Client: The target is a Uma2 family endonuclease from Chromatiaceae: MRSKPPDRRCLTMPSGRSSMTVAAQTLPRMDPEAFLAFERDAECRHELVDGYLFAMTGASARHGEILANLLAAIHTHLRGGPCRVYGSNLKIRVEDDFFYPDLFVRCGQDQGDPYFKTDPLLIIEIHSPNTQRYDRGDKRLAYQRLDSLRDYVLIHQDAPLVEAFRRHDIGWYNQARIIRGPDGLLELPSIGLTIALADLYA

The starting minibinder is: RESLAELIKKLASISQMSPEEKKELAEQIADYINSPPNKEAFKELNKVYPGFFGSRSSAIPYLKWLVKKLKQ

Folding the sequences together gives this model.
């Protein structure tokens, strides 16, 4: 029972680019500079993909609970070191595309733009049913073009199920490592942290 | 006057438009932006471009960008 759809006041891509009409693909594309100016004054957050805007929808309470558990565990683990964790309100830029991952970690000196980063070490996305294919497909491939990225993690919000994609010396593993059930352990090698799924889903 | 949806459809041919045609289109779109809210115009727009524009308030920043772009 869904009482209300996500906020329809913003441009959306509900199930990846395949849901955008051919008619919409004929509209003028934004470049990064135009997008950053647009996004500064926008009523809601948007991602920019292939020059088109895609509005971010509101998240469920379950999404928020999982995100809070992740942020707490990762923040505590990173304290005192060179890395920082960020929640869902800071952009990652990949070439001319801009995304708002649910969580990312970045390390080292930060002399870049305060409103977007290009060098995450770790990205975590928390799926809704509507975003699963996009987060596993085109969005993952976009993030994997970032030279800095070592871990990309997809968390299912409705069951203890996590997909972890990892980068090794010569590229990305094709298949995710699948972690299932409350006794499962999510390893985040890039930051040296292991989180029990029971704690993630608490 | 032409509906907002009809105006936006003309953007598919923007590279073939003269500067005068672009200016006229920009003025027509700006009229919708500067007019009192028109729910029916945005409802029609969303039938043509499902999932793209959303509400008037979410669409207006993109439409303002289009007007500026058309005026060169």
């Amino acid at each position: 029972m869904r009482s209300k759809p996500p906020d329809r006041r913003c441009l959306t891509m509900p199930s990846g680019r395949s849901s955008m009409t051919v008619a919409a693909q004929t509209l003028p594309r934004m470049d990064p500079e135009a997008f950053l100016a647009f996004e500064r004054d926008a009523e809601c957050r948007h991602e920019l993909v292939d020059g088109y805007l895609f509005a971010m929808t509101g998240a469920s309470a379950r999404h928020g609970e999982i995100l809070a558990n992740l942020l707490a565990a990762i923040h505590t683990h990173l304290r005192g070191g060179p890395c920082r964790v960020y929640g869902s309100n800071l952009k990652i830029r990949v070439e001319d595309d801009f995304f708002y991952p649910d969580l990312f970690v970045r390390c080292g000196q930060d002399q870049g733009d305060p409103y977007f980063k290009t060098d995450p070490l770790l990205i975590i996305e928390i799926h809704s049913p509507n975003t699963q294919r996009y987060d596993r497909g085109d969005k993952r491939l976009a993030y994997q073009r970032l030279d800095s990225l070592r871990d990309y993690v997809l968390i299912h919000q409705d069951a203890p199920l996590v997909e972890a994609f990892r980068r090794h010396d010569i590229g990305w593993y094709n298949q995710a490592r699948i972690i299932r059930g409350p006794d499962g352990l999510l390893e985040l090698p890039s930051i040296g942290l292991t989180i029990a799924l029971a704690d993630l889903y608490a | 006057r032409e509906s907002l949806a009809e105006l936006i459809k003309k953007l598919a041919s923007i590279s073939q438009m003269s500067p005068e045609e672009k200016k006229e289109l920009a003025e027509q779109i700006a009229d919708y932006i500067n007019s009192p809210p028109n729910k029916e115009a945005f409802k029609e727009l969303n039938k043509v471009y499902p999932g793209f524009f959303g509400s008037r308030s979410s669409a207006i920043p993109y439409l303002k960008w289009l007007v500026k772009k058309l005026k060169q």

Consultant: Every structure and binding outcome here is a prediction, with no measurement behind it.

Client: Do I14R and G54A improve complementarity at the interface?

Consultant: No, predicted binding worsens. The binder gains a charge in helix 1 and trades a flexible loop glycine for alanine. Neither version docks reliably, so contacts cannot explain the decline. The start remains the working design.

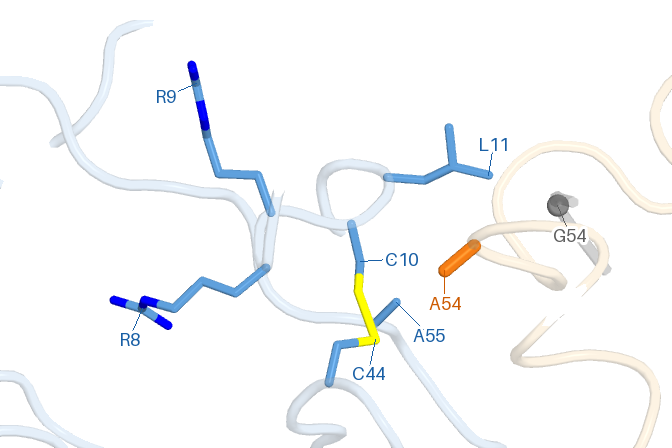
G54A with target Arg8, Arg9, Cys10, Leu11, Cys44 and Ala55, showing the old side chain in gray, the new in orange and target residues in blue. The close-ups each come from a single predicted structure, whose polar contacts are dashed; the description keeps to bonds found in a majority of the models.

Client: Is the variant with V48P, Y49M, P50L and Y62F going to bind worse?

Consultant: Yes, it is predicted to bind worse, and is dropped. Proline enters the binder's helix 3 and leaves the following loop, while that loop and helix 4 each lose a tyrosine hydroxyl. Proline might strain the helix, but there is no dependable complex to inspect.

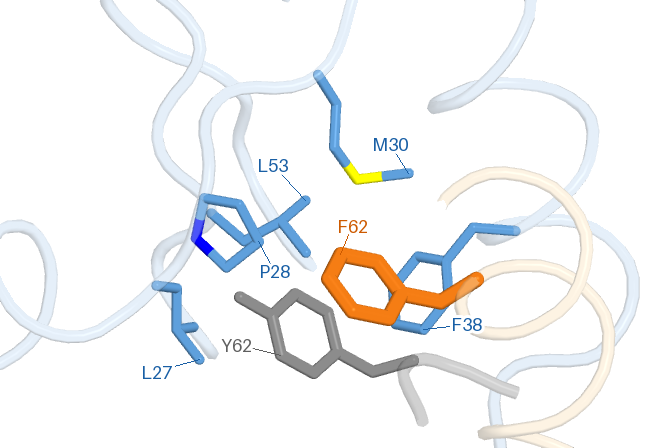
Y62F with target Leu27, Pro28, Met30, Phe38 and Leu53.

Client: True or false: F52Y, F53W and S58R strengthen binding.

Consultant: False; modelled binding gets weaker, so the start stays. Two aromatic residues in the binder's loop grow larger, and helix 4 gains a positive charge. Placement on the target is still uncertain, leaving the cause open.

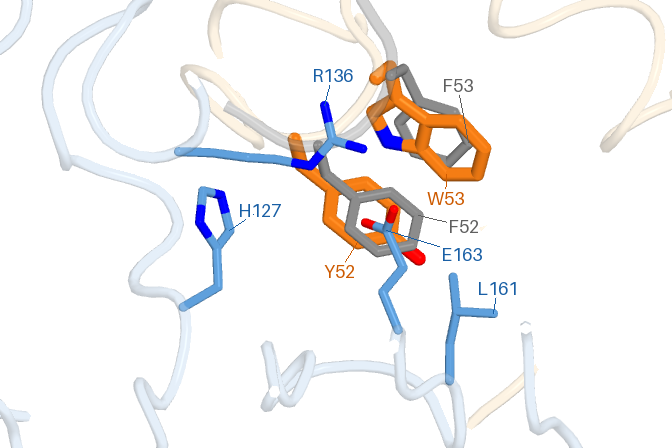
F52Y and F53W with target His127, Arg136, Leu161 and Glu163, the old binder overlaid on the new pose.

Client: What is the expected affinity change for P19K, L45F and S58D?

Consultant: An increase, and the binder now adopts a definite pose. Its Asp58, in helix 4, sits against target Phe38, Ala42, Glu43 and His46 and hydrogen-bonds to the backbone of Glu43 and Cys44. A carboxylate is a good acceptor for backbone NH groups, which may suit this target loop. Binder Phe45 in helix 3 only grazes target Leu27, and Lys19 in helix 2 makes no lasting contact. Asp58 looks the likeliest contributor, though it is not isolated. All three substitutions enter the working design.

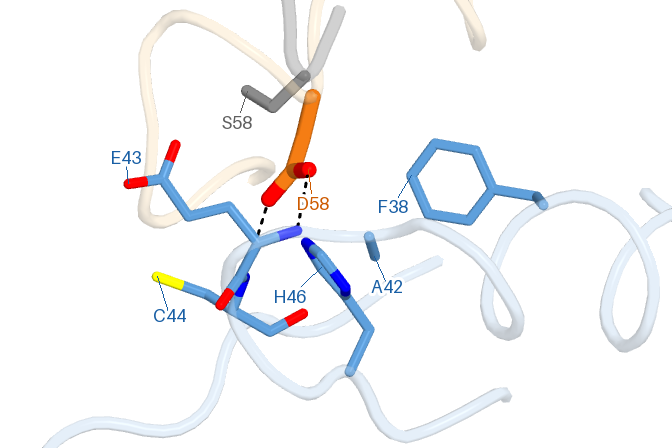
S58D with target Phe38, Ala42, Glu43, Cys44 and His46, the old binder overlaid on the new pose.

Client: Do Y49N and D58H improve the fit to the target?

Consultant: No, predicted binding worsens sharply, and the pose becomes unreliable. In the binder's loop, Tyr49 lies against target Ala23 and Leu27 and hydrogen-bonds to Thr26; asparagine has neither its ring nor its reach. Histidine also replaces the carboxylate that holds the target's backbone. Either loss could matter, and neither substitution is kept.

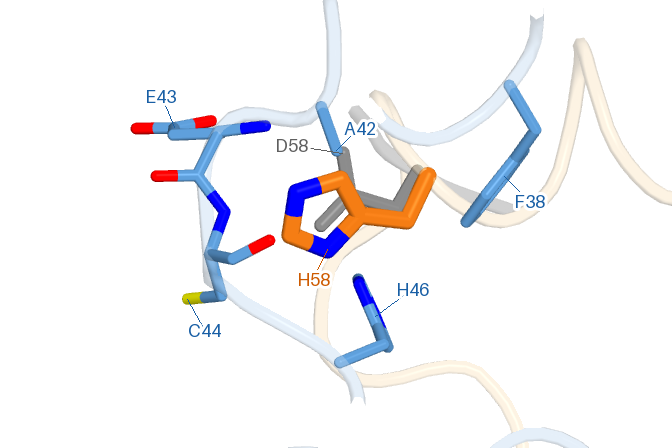
D58H with target Phe38, Ala42, Glu43, Cys44 and His46, the variant overlaid on the earlier pose.

Client: Will the variant with F45M, Y49M and D58N bind worse?

Consultant: Yes, far worse by prediction, with no settled pose, so it is discarded. Methionine at binder position 49 stays hydrophobic but lacks the hydroxyl available to target Thr26. Asparagine at 58 keeps aspartate's size, but loses the charge and swaps an acceptor for a donor. Those changes seem more consequential than losing Phe45's light touch on target Leu27, though this step cannot separate them.

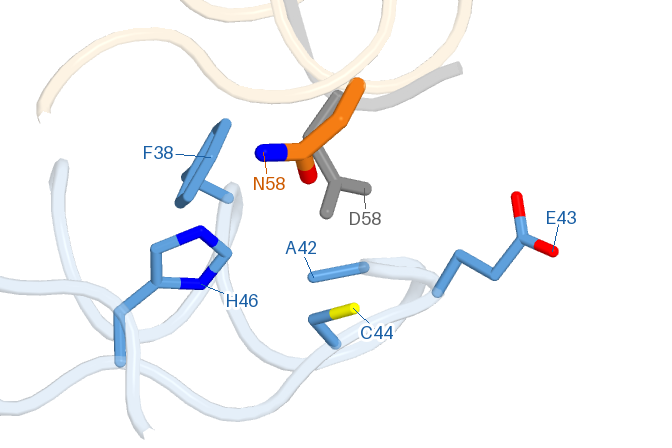
D58N with target Phe38, Ala42, Glu43, Cys44 and His46, the variant overlaid on the earlier pose.

Client: True or false: I14T, F45Y and G54P strengthen binding.

Consultant: False; computed binding gets much weaker, and docking is again uncertain. Binder Ile14, which rests on target Pro28, becomes smaller and more polar, while position 45 gains a hydroxyl. Binder Gly54 brushes target Cys44, His46 and Ala55, and proline there could force the loop into an unsuitable shape. The working design stands.

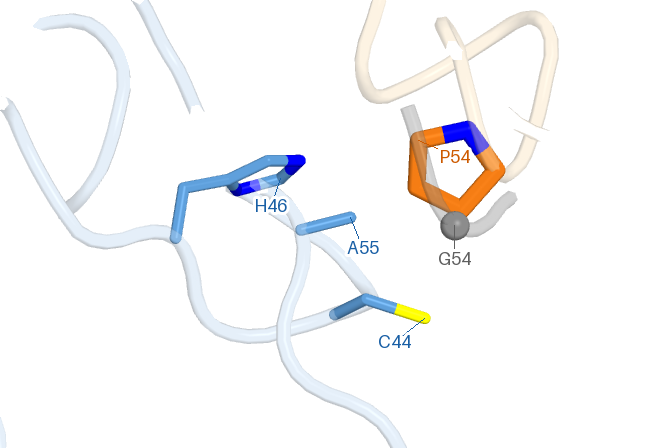
G54P with target Cys44, His46 and Ala55, the variant overlaid on the earlier pose.

Client: What affinity change is expected for F53I alone?

Consultant: An increase. Either side chain at this binder loop position only skims target Phe38, His46, Leu53 and Ala55, so the gain seems to come through its neighbors. Binder Gly51 now forms a backbone-to-backbone hydrogen bond with target Ala55, and binder Phe52 meets target Tyr52. The smaller, branched isoleucine may let the loop settle along the target's strand. F53I carries forward.

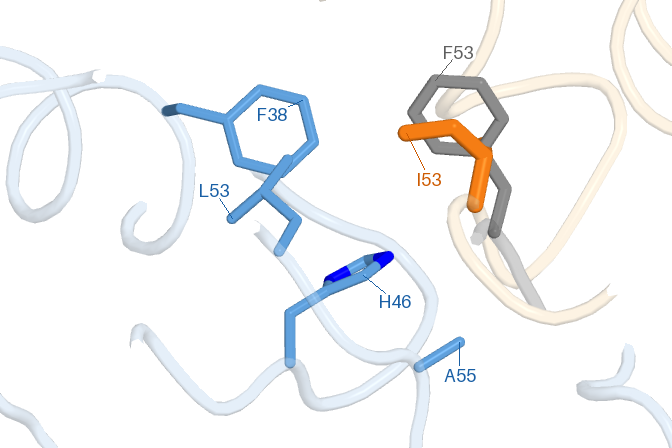
F53I with target Phe38, His46, Leu53 and Ala55, the old binder overlaid on the new pose.

Client: Do G54A and P61M improve complementarity?

Consultant: Yes, predicted binding improves, and both are kept. In binder helix 4, Pro61 contacts only target Phe38, whereas the longer Met61 also reaches Asp41 and Ala42. Binder Ala54 leans on target Cys44, in place of glycine's backbone hydrogen bonds to target Leu11 and His46. Broader packing may outweigh those bonds. G54A also appears in the unfavorable first step, so its own worth is unclear.

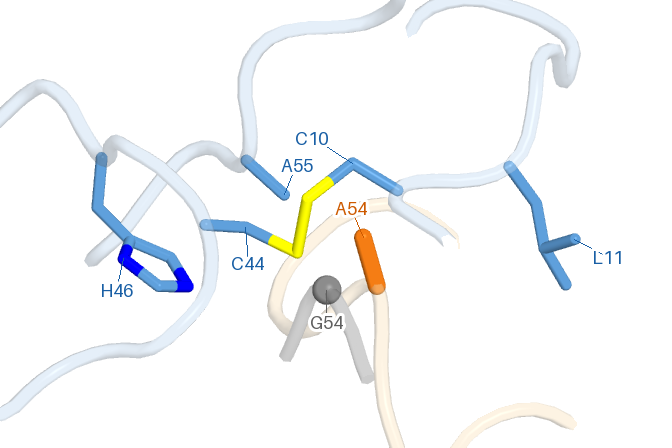
G54A with target Cys10, Leu11, Cys44, His46 and Ala55.

Client: Is the L66F variant going to bind the target worse?

Consultant: Yes, its modelled binding is far worse. Leu66 in binder helix 4 rests against target Pro28, but with phenylalanine the binder takes a different pose, placing the ring on target Ala159. This substitution comes alone, so it accounts for the loss, perhaps because the ring is too bulky for the original arrangement. Leucine stays.

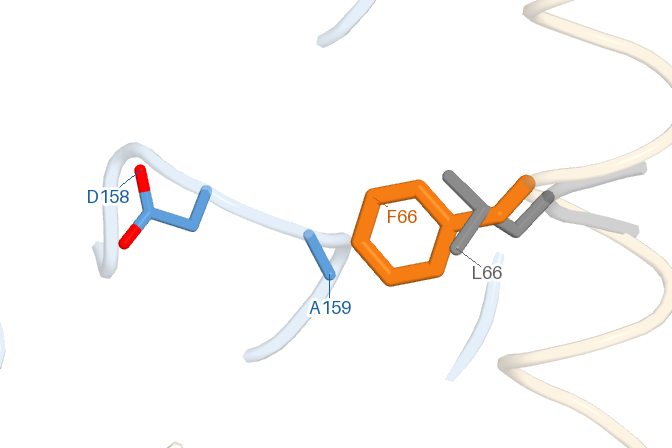
L66F with target Asp158 and Ala159, the old binder overlaid on the new pose.

Client: True or false: A12L, S57H, M61R and W65L strengthen binding.

Consultant: False; predicted binding gets weaker. Trp65 in binder helix 4 spreads over target Pro28, Arg29 and Met30, while leucine there meets only Phe38. Binder Ile14 also loses target Pro28. There are gains: binder Leu12 reaches target Ala23, His57 presses on target Glu43, and Arg61 hydrogen-bonds to target Phe38's backbone, though it gives up Ala42. Losing the broad indole surface may outweigh them, and the set is dropped.

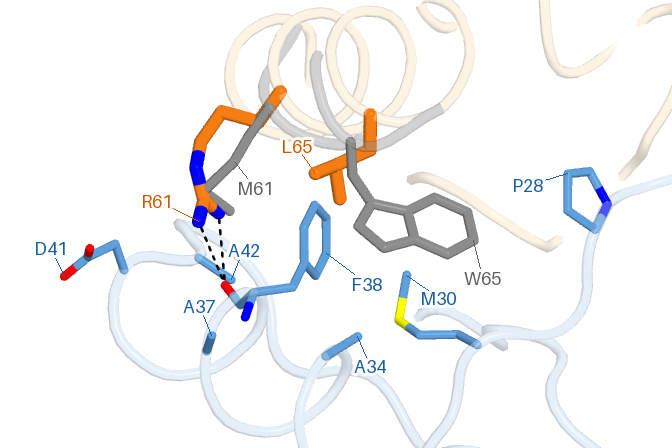
M61R and W65L with target Pro28, Met30, Ala34, Ala37, Phe38, Asp41 and Ala42.

Client: What is the expected affinity change for F52H with V67I?

Consultant: None to speak of. Binder Phe52 nestles against target Leu27 and Tyr52; histidine instead contacts target Phe54 and hydrogen-bonds to the backbone of Leu53. Both keep the backbone bond to target Ala55, so this looks like an even trade. Binder position 67, in helix 4, has no persistent contact either way. The working design is unchanged.

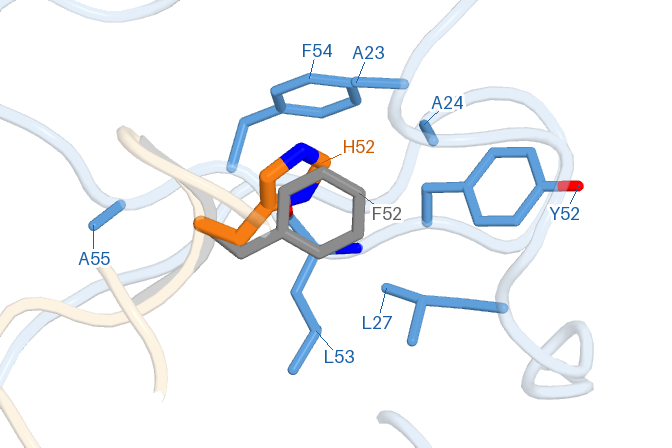
F52H with target Ala23, Ala24, Leu27, Tyr52, Leu53, Phe54 and Ala55.

Client: Do L11V, S55W and Y62V make the interface more complementary?

Consultant: No, computed binding worsens greatly. Binder Tyr62 spans target Met30, Phe38 and Leu53, and valine retains only Phe38. In the binder's loop, Trp55 lies against target Arg8, Glu43 and Cys44 but forfeits serine's hydrogen bond to Glu43. In helix 1, position 11 shifts from target Leu27 to Pro28, and Ala12 gains target Thor26. The binder's Gly51 and Ala54 also lose their holds on target Ala55 and Cys44. Thinner hydrophobic packing and a disturbed loop are both plausible causes, and nothing is kept.

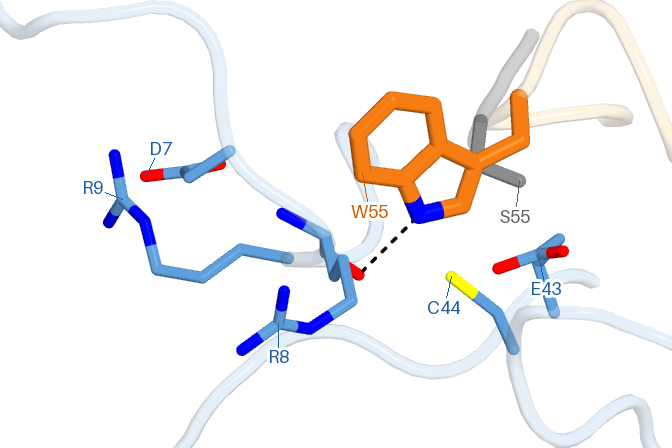
S55W with target Asp7, Arg8, Arg9, Glu43 and Cys44.

Client: Will the variant with A12Q, F45W and D58L bind worse?

Consultant: Yes, it is predicted to bind much worse, without a trustworthy pose. Binder Ala12 hardly reaches target Thor26, and Phe45 has no stable contact by now, so suspicion falls on position 58. Leucine's side chain cannot hydrogen-bond to the backbone of target Glu43 and Cys44, although a bulky Trp45 might also disturb the binder. The working design stands.

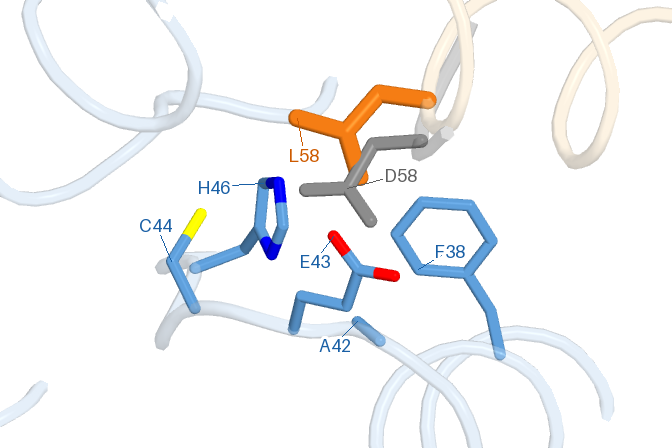
D58L with target Phe38, Ala42, Glu43, Cys44 and His46.

Client: True or false: A12L, S15E, N46D and L66I strengthen binding.

Consultant: True, predicted binding improves, though the contacts do not explain it well. In binder helix 1, Leu12 brushes target Thor26 as alanine does, and Glu15 newly grazes Gln25. Asp46, in helix 3, loses asparagine's faint contact with target Met13, and Ile66 exchanges packing on target Pro28 for a light touch on Leu27. Binder Tyr62 gains target Leu27, while Ile14 and Ala54 lose target Pro28 and Cys44, respectively. The binder may be seated a little differently. All four carry forward.

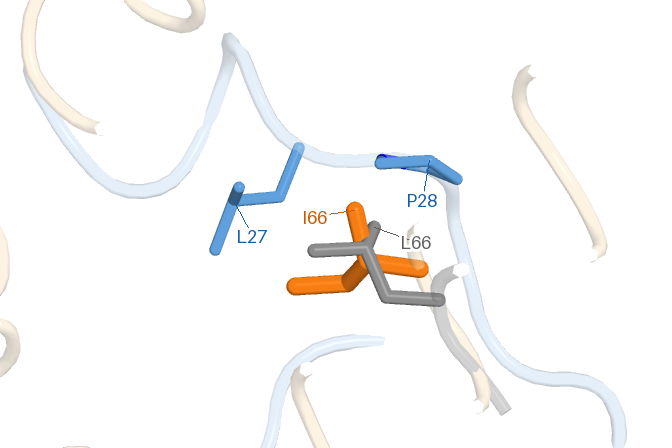
L66I with target Leu27 and Pro28.

Client: What affinity change is expected for E2L, I14R and Y32F?

Consultant: A decrease. Binder positions 2, near the chain's start, and 32, in helix 2, make no regular contact before or after. Ile14 rests on target Thor26; arginine hydrogen-bonds to that residue's backbone and lies along Leu27 and Pro28, which binder Leu12 and Ile66 respectively also pick up. However, binder Tyr49 loses target Ala23 and its bond to Thor26, Phe52 loses target Ala24, and Asp58 comes near the like charge of target Glu43. These costs may exceed the gains, and the set is dropped.

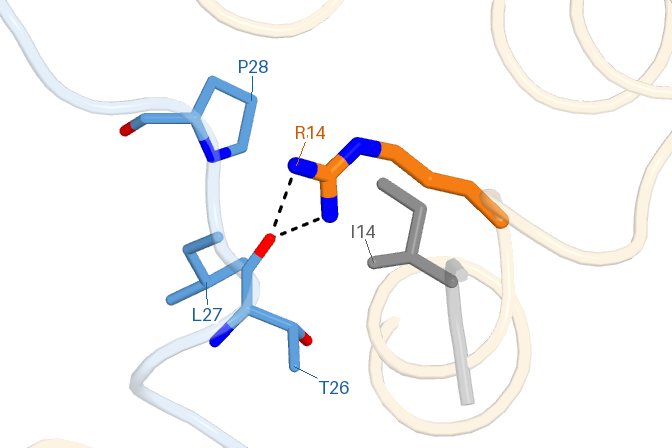
I14R with target Thr26, Leu27 and Pro28.

Client: Which design is best overall?

Consultant: The one carrying A12L, S15E, P19K, L45F, N46D, F53I, G54A, S58D, P61M and L66I. It is predicted to bind far better than the start, with a confidently modelled interface.

Its sequence is: RESLAELIKKLLSIEQMSKEEKKELAEQIADYINSPPNKEAFKEFDKVYPGFIASRSDAIMYLKWIVKKLKQ

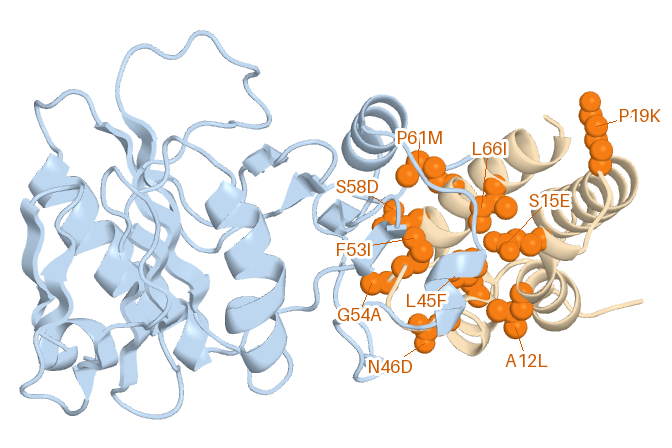
The whole final complex, with the target pale blue, the binder pale orange and side chains that differ from the start as orange spheres.

Client: What does this target want from a binder?

Consultant: The predictions favor an interface carried by binder helix 4 and the loop before it. On the polar side, they favor aspartate at 58, bonding to the backbone of target Glu43 and Cys44, with the small hydroxyl-bearing Ser55 and Ser57 also bonding to Glu43.

For packing, they favor broad or long side chains: binder Tyr62 on target Leu27, Met30, Phe38 and Leu53; Trp65 across target Pro28 to Met30 and Ala34; and Met61 on target Phe38, Asp41 and Ala42. Binder Leu11, Ile14 and Lys69 add contacts with target Leu27, Thor26 and Pro28, respectively.

In the binder's loop, they favor Tyr49 for both packing and hydrogen bonding, isoleucine over phenylalanine at 53, and backbone pairing of Gly51 and Phe52 with target Ala55. Histidine appears tolerated at 52.

They disfavor phenylalanine at binder position 66. They also disfavor replacing Asp58 or Tyr49, shrinking Tyr62 or Trp65, making position 14 polar and putting proline at 54, though those warnings come from substitutions made in groups.